Q: An arginine on one strand of the target, the [ribosomal protein bS18]-alanine N-acetyltransferase of Enterococcus, sits among acidic, polar and hydrophobic side chains of a 68-residue minibinder.

The target sequence is: MLVTKKEISVANIGEELWRFSNSSYTTGSPWTETQFAEDFAQENSEYLFLVENGQWLGYIAYHFILDEAEISHVVVNGQKQHQGIGCQLMKAFKEYVKSRDITQIFLEVRESNTLAQKLYEKTGFRKVAVRKNYYKEPQENAFVMCAKLRKEAQ

The starting binder is: SALEIMRRLPGTEAEEKLIKFLNQLSEKQRREIYEVAAEVAKEAEEDATLEETAALLMMHLFEWVRRQ

Computed backbone of the complex, before any changes:
Amino acid sequence: MLVTKKEISVANIGEELWRFSNSSYTTGSPWTETQFAEDFAQENSEYLFLVENGQWLGYIAYHFILDEAEISHVVVNGQKQHQGIGCQLMKAFKEYVKSRDITQIFLEVRESNTLAQKLYEKTGFRKVAVRKNYYKEPQENAFVMCAKLRKEAQ
Amino acid sequence: SALEIMRRLPGTEAEEKLIKFLNQLSEKQRREIYEVAAEVAKEAEEDATLEETAALLMMHLFEWVRRQ
């Protein structure tokens, strides 16, 4: 079941986002609890959660400008990784934002993160640019990837 | 000018939407967006394709919006 930012009902969303992300990444959460709370409060920030039996399977945090979206985070439950949930989440996200008249989705990914890149390629993203030394600690290039959502035919 | 730079983007539906977006901004915000375009030009390699340049512009615009 997909649950939007407006539909999610959690007393302290920043803490819950941090807890989920921290348990799902080997290196821990990319943001602090406060950073999640601040991003969640922004009008142009959106979240889409994949929920089953009251449990978060994963979420996507994103932003949009006009009819274009940018993914900030794609997080899959650490206990359920390698079960196709990442692909399920990306496909559900694409259909959701397409229904909201989004025509393109962008993201950045570390050049070395070949697993994430394969997931994105499987779900219709392709590399369109390189941002040199975009990432720090360690310093690394980012690939900019894009998925186009426009239907070719009705 | 920065409008001339923006006009070098592909003449598409996306270009028309971007112009409408820019017209809704304050003069200060438009100057900040022009600085974004200059940053993209500095980041893009001399032989960058139009697609590469447009993608870099969009990523910088997303960064600008997050700062607002």

How do they fit together?

A: All structures and binding effects here are computed predictions, not experimental findings. That arginine is R131. It forms salt bridges with binder E43 and E63, hydrogen-bonds with binder H60, and lies against binder L56 and M59. Helix 4 supplies most of the interface, with binder M59 and F62 resting on the target's strands. From helix 2, binder F21 meets target I65 and L66, and binder K17 pairs with target D67. Each variant is compared with the parent, the best design so far.

Q: Does E13Q with E52M reduce binding to the target?

A: Yes, it reduces predicted binding, so the parent stays. Binder position 13, in helix 2, makes no lasting target contact, and position 52, in helix 4, only grazes target V128 and A129 as either residue. Elsewhere, binder E43 and E45 lose their salt bridges to target R131 and K132, which may account for the decline.

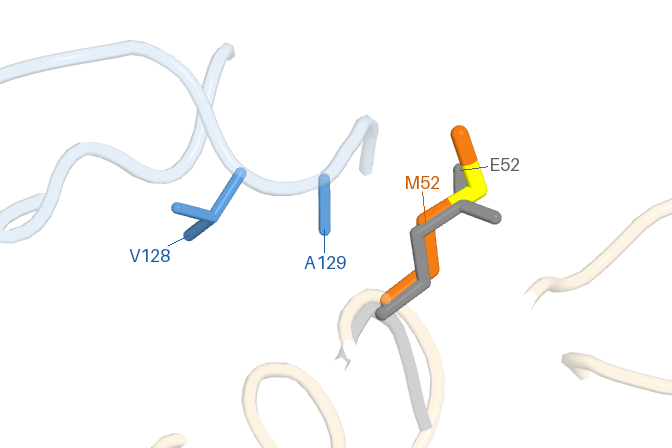
E52M beside target V128 and A129, with the old side chain gray, the new one orange and target residues blue. Only one of the repeated predictions is pictured each time, with dashes for its possible hydrogen bonds; the text goes by what most predictions agree on, which may be fewer bonds.

Q: How does the L18I variant bind compared with the parent?

A: It is predicted to bind about as well, and is not kept. Leucine and isoleucine are hydrophobic isomers, and at this helix 2 position either one just brushes target L66.

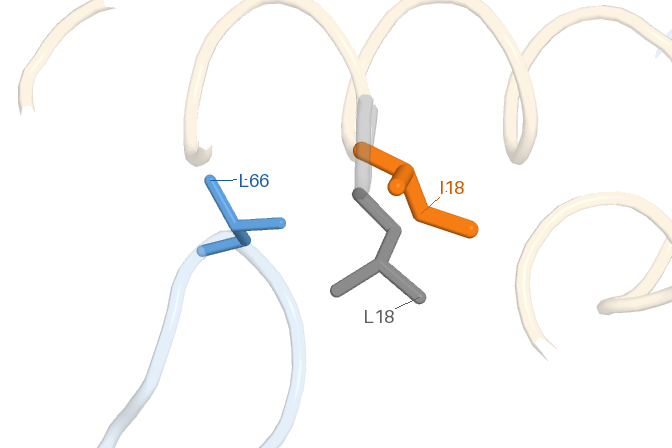
L18I beside target L66.

Q: True or false: with E51R and E52H, the binder no longer binds as well as the parent.

A: True, it is predicted to bind far less well. In the parent, binder E51 on helix 4 pairs with target R126 and leans on target V128. An arginine there would plausibly repel R126, but the variant cannot be placed reliably on the target, and E52H may share the blame.

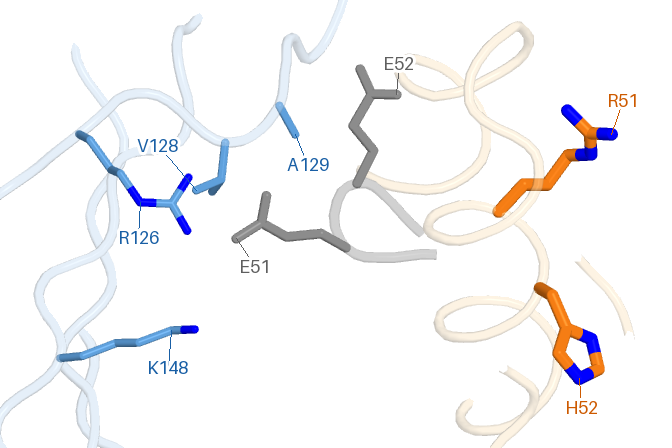
E51R and E52H laid onto the parent's pose, near target R126, V128, A129 and K148.

Q: Does A14N with E63Q reduce binding?

A: No, predicted binding roughly holds, and the parent stays. Binder position 14, in helix 2, has no stable target contact. On helix 4, glutamine removes binder E63's negative charge from beside target E108, but trades the salt bridge to target R131 for a hydrogen bond. Those effects may cancel.

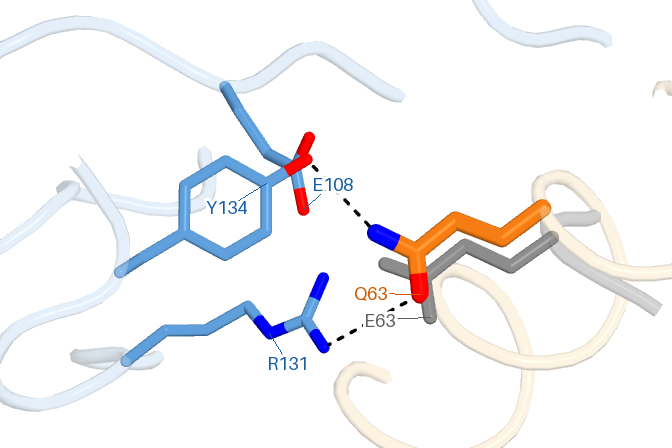
E63Q with target E108, R131 and Y134.

Q: Describe how the variant with A37M and L50P binds compared with the parent.

A: It is predicted to bind much more tightly and becomes the parent. Neither position, in helices 3 and 4 respectively, has a steady hold on the target before or after. Yet binder K17 gains a salt bridge to target E68, binder K20 settles against target L66, and binder V65 meets target N44, while binder E51 leaves target V128. Proline can suit the start of a helix, and methionine might alter internal packing, so the helices may sit differently. Neither substitution can be credited alone.

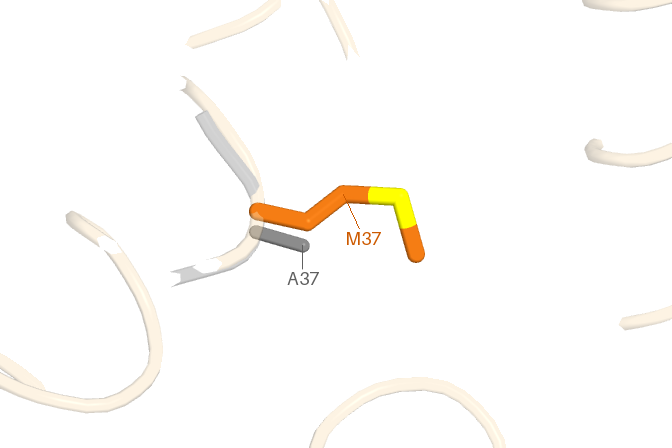
A37M, with no target residue close enough to draw.

Q: True or false: F62W leaves the binder weaker than the parent.

A: True, its predicted binding is far weaker. Binder F62 nestles among target H63, F64, I65, E68, A69 and E70. Tryptophan keeps these neighbours except F64, suggesting that the larger ring cannot seat itself as well.

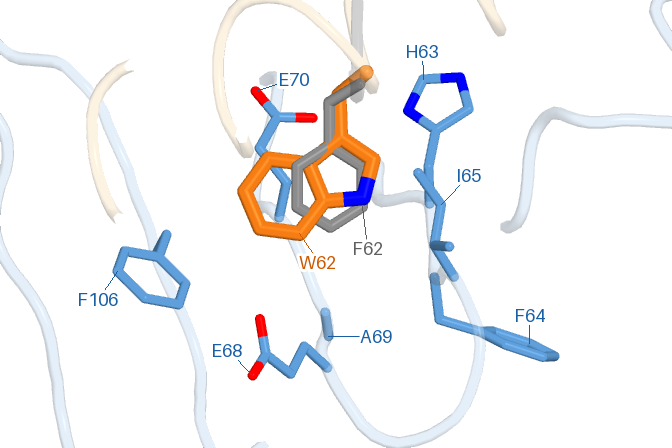
F62W among target H63, F64, I65, E68, A69, E70 and F106.

Q: Does K17Q with E63K reduce binding?

A: Yes, it reduces modelled binding. Binder K17 bridges to target D67 and E68, whereas neutral glutamine only skims target L66 and D67. Lysine at binder position 63 gives up the salt bridge to target R131 and finds no stable partner, even with acidic target E108 nearby. Either loss of charge pairing could contribute.

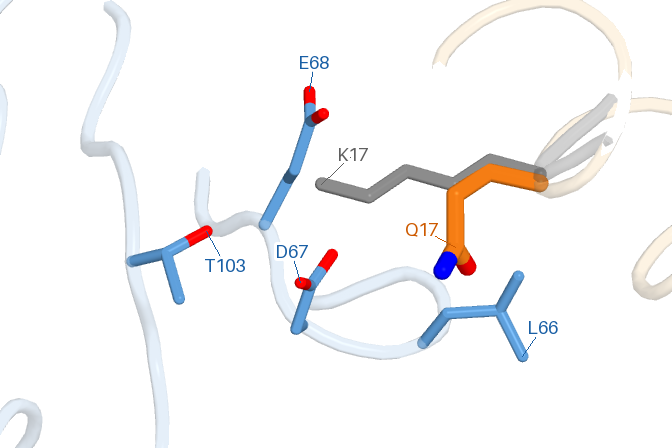
K17Q near target L66, D67, E68 and T103.

Q: How does the variant with A55N and M59I compare with the parent?

A: It is predicted to bind far more weakly. Binder M59 stretches across target E70, F106, E108, R131 and V144, while the shorter, branched isoleucine reaches only R131 and V144. At binder position 55, asparagine meets target F106 in place of V128. Binder L56 also loses its packing and K17 its bridge to target E68, although binder E51 gains one to target K148. Poorer packing along helix 4 is a likely cause.

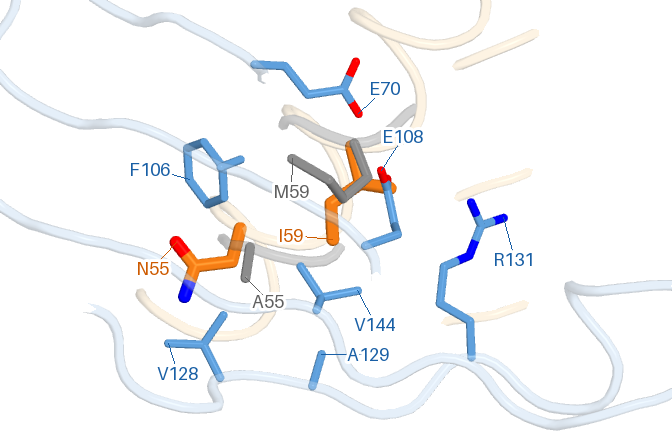
M59I and A55N with target E70, F106, E108, V128, R131 and V144.

Q: True or false: with E45L and M59E, binding falls below the parent's.

A: True, it falls far below in the prediction. Glutamate at binder position 59 retains some packing but brings negative charge close to target E70 and E108. Leucine at loop position 45 loses the salt bridge to target K132, and binder V65 lets go of target N44. Repulsion and lost contacts probably both matter.

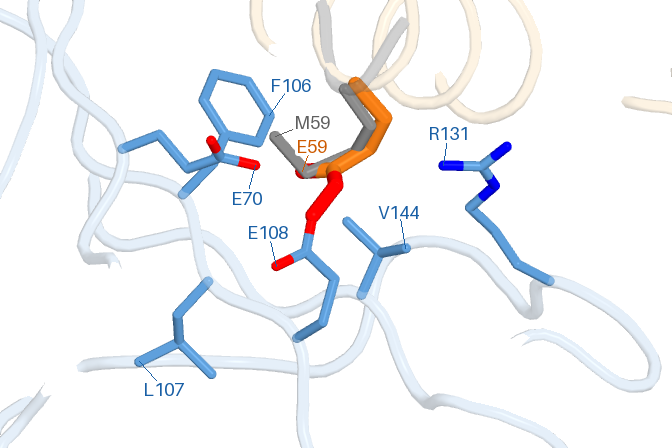
M59E with target E70, F106, E108, R131 and V144.

Q: Does E45D reduce binding?

A: No, computed binding stays about level, and the parent remains. The shorter aspartate scarcely reaches target K132, and binder A55 slips off target V128. This suggests that the salt bridge from the binder's loop is dispensable.

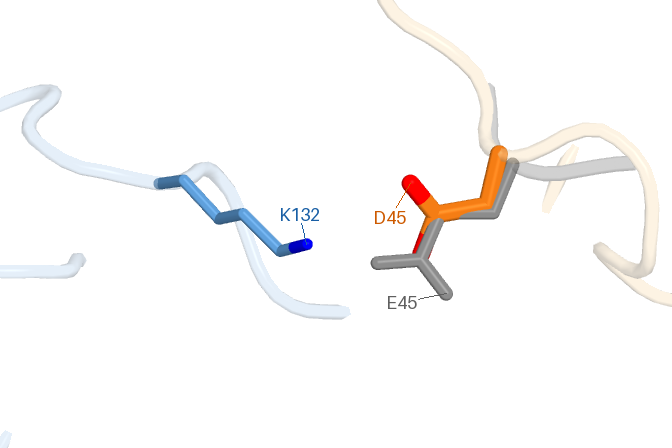
E45D beside target K132.

Q: Describe how the variant with L61F and F62K binds relative to the parent.

A: It is expected to bind far more weakly. In the parent, binder L61 only grazes target I65, while binder F62 lies snugly on the strands. Replacing that ring with a charged chain probably removes an anchor, but no dependable bound arrangement emerges, and the part played by L61F is unknown.

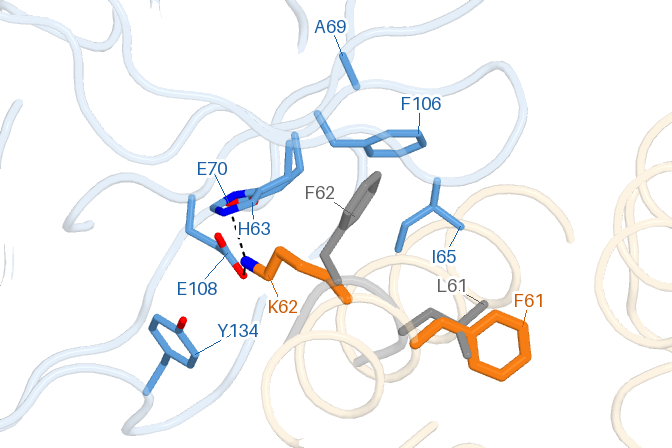
F62K and L61F with target H63, I65, A69, E70 and F106.

Q: True or false: with L56F and F62Y, the binder no longer matches the parent.

A: True, it is predicted to bind much less well. Tyrosine at binder position 62 hydrogen-bonds to the backbone of target E68 and A69 and reaches target F106, but stops packing against target F64 and E68. Binder F56 adds target V130 to its neighbours. The new contacts may come at the cost of fit, though either larger side chain could be responsible.

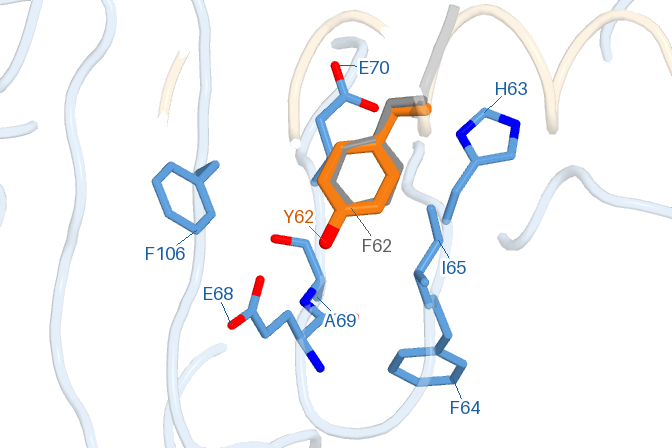
F62Y among target H63, F64, I65, E68, A69, E70 and F106.

Q: Does K20W reduce binding?

A: Yes, predicted binding drops. Both lysine and tryptophan at this helix 2 position rest against target L66, so the contacts do not explain the difference.

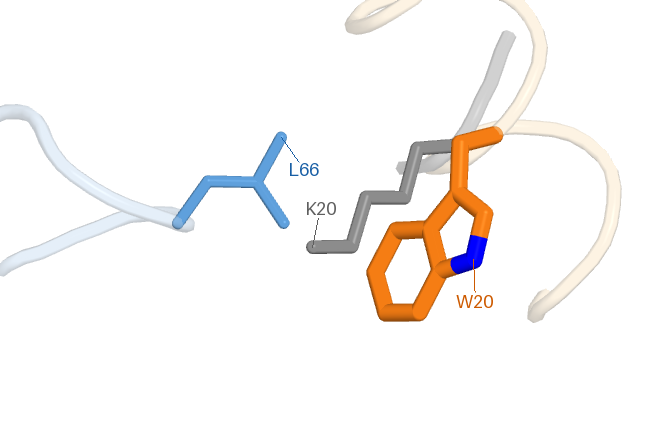
K20W beside target L66.

Q: How does the variant with P10K and A44V bind compared with the parent?

A: It is predicted to bind more tightly, and both substitutions carry forward. They lie in binder loops, with no persistent target contact before or after. A change in loop shape is possible, but the interface offers no explanation.

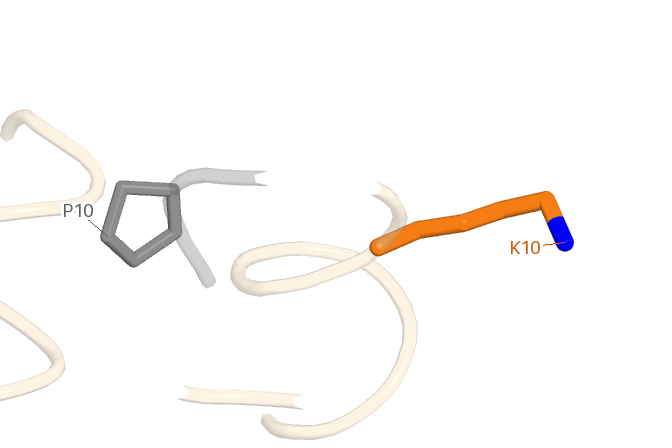
P10K, with the old binder laid onto the new pose and no target residue close enough to draw.

Q: True or false: with E43Y and A55L, the binder binds less well than the parent.

A: True, modelled binding is far weaker. Tyrosine on helix 3 abandons binder E43's salt bridge to target R131. Leucine at binder position 55 touches target F106 as well as V128, but the bridges to target K132 and R126 disappear, and binder L56 leaves target A129. The extra bulk may wedge helix 4 outward, though its effect cannot be separated from that of E43Y.

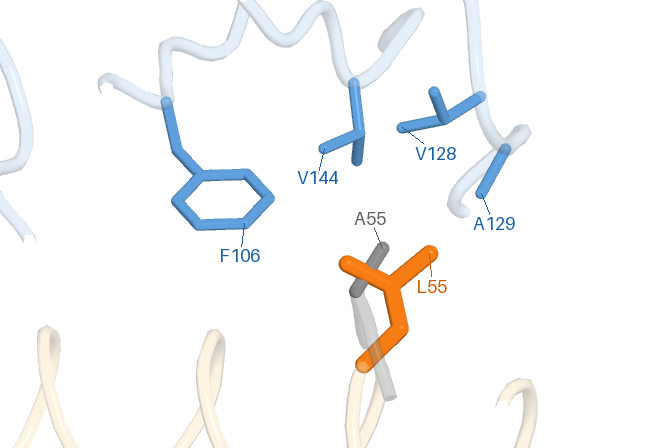
A55L with target F106, V128, A129 and V144.

Q: Does E45L with A55N reduce binding?

A: Yes, it greatly reduces predicted binding. Binder L45 cannot pair with target K132, and binder N55 lies against target F106 and V128. Binder L56 again leaves target A129, and binder V65 loses its backbone hydrogen bond to target N44. Since E45D loses the K132 bridge at little cost, crowding at position 55 is a reasonable suspect, although leucine in the loop may carry its own penalty.

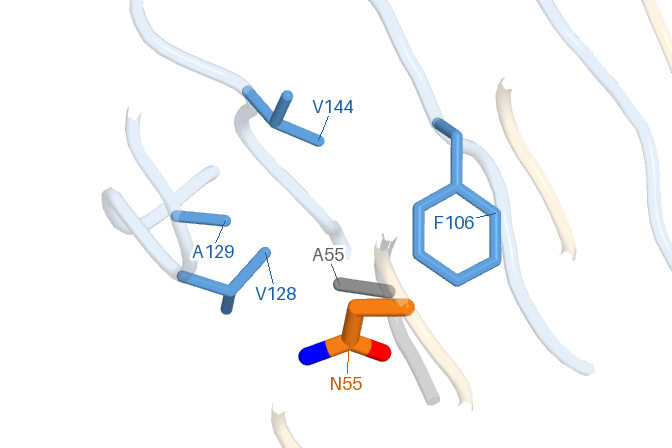
A55N with target F106, V128, A129 and V144.

Q: Describe how the V40A variant binds compared with the parent.

A: It binds more tightly in the prediction and becomes the parent. This helix 3 position has no steady target partner as either residue, but binder F21 gains packing against target L66, as does binder E43 against target R131. The smaller side chain may let the helices settle more favorably.

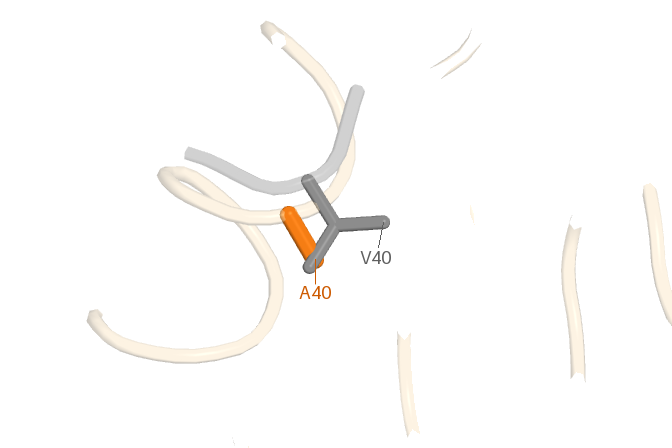
V40A, with no target residue near enough to show.

Q: True or false: with L61Y, the binder no longer binds as well as the parent.

A: True, predicted binding is much weaker. Leucine's light touch on target I65 is gone with tyrosine. Binder K20 and M58 part from target L66 and I65 respectively, while binder E51 and E52 move against target V128 and A129. The bulky ring may disturb the binder's own packing and tilt the interface.

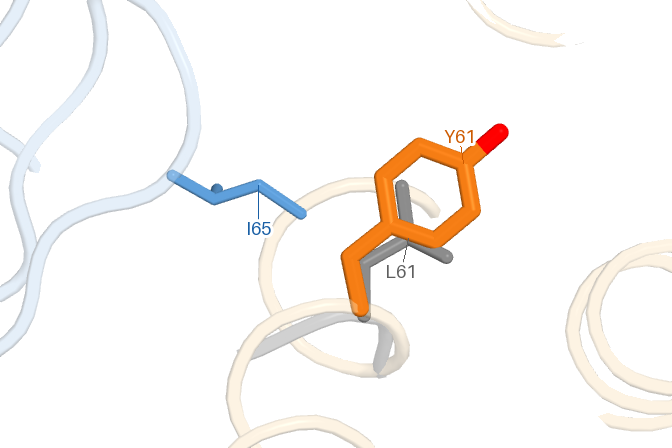
L61Y beside target I65.

Q: Which design is best overall?

A: The one carrying P10K, A37M, V40A, A44V and L50P. It is predicted to bind far better than the start, with a confidently modelled interface, although none of these residues steadily contacts the target.

Its sequence is: SALEIMRRLKGTEAEEKLIKFLNQLSEKQRREIYEVMAEAAKEVEEDATPEETAALLMMHLFEWVRRQ

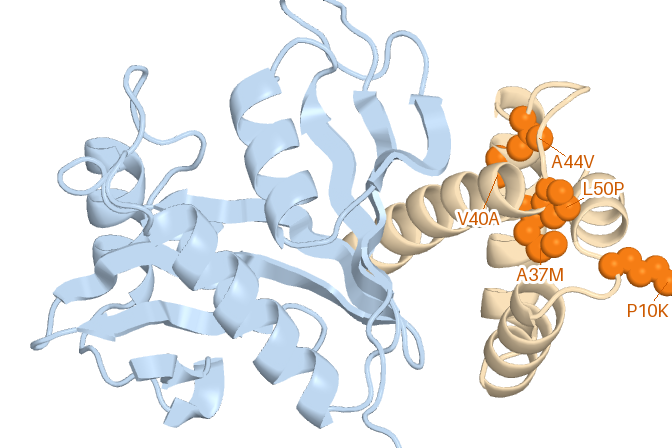
The final complex, with the target pale blue, the binder pale orange and side chains that differ from the start as orange spheres.

Q: What does this target want from a binder?

A: The predictions favor a closely fitted helix 4. That means phenylalanine at binder position 62 against the target strands carrying H63 and E70, flexible methionine at 59 reaching target F106 and V144, small alanine at 55 over target V128, and leucine at 61. The evidence for 55 and 59 comes only from paired substitutions.

Around that core, they favor complementary charges: binder K17 toward target D67 and E68, binder E43 toward target R131, and binder E51 toward target R126, again judging from pairs. Binder position 45 tolerates aspartate, and 63 appears to accept glutamine.

They disfavor tryptophan at binder positions 20 and 62 and tyrosine at 61, along with variants that enlarge 55, put a branched or acidic residue at 59, place tyrosine or lysine at 62, or point positive charge at the target's arginines. The predicted gains come from keeping the contact residues and adjusting the loops and helices that support them.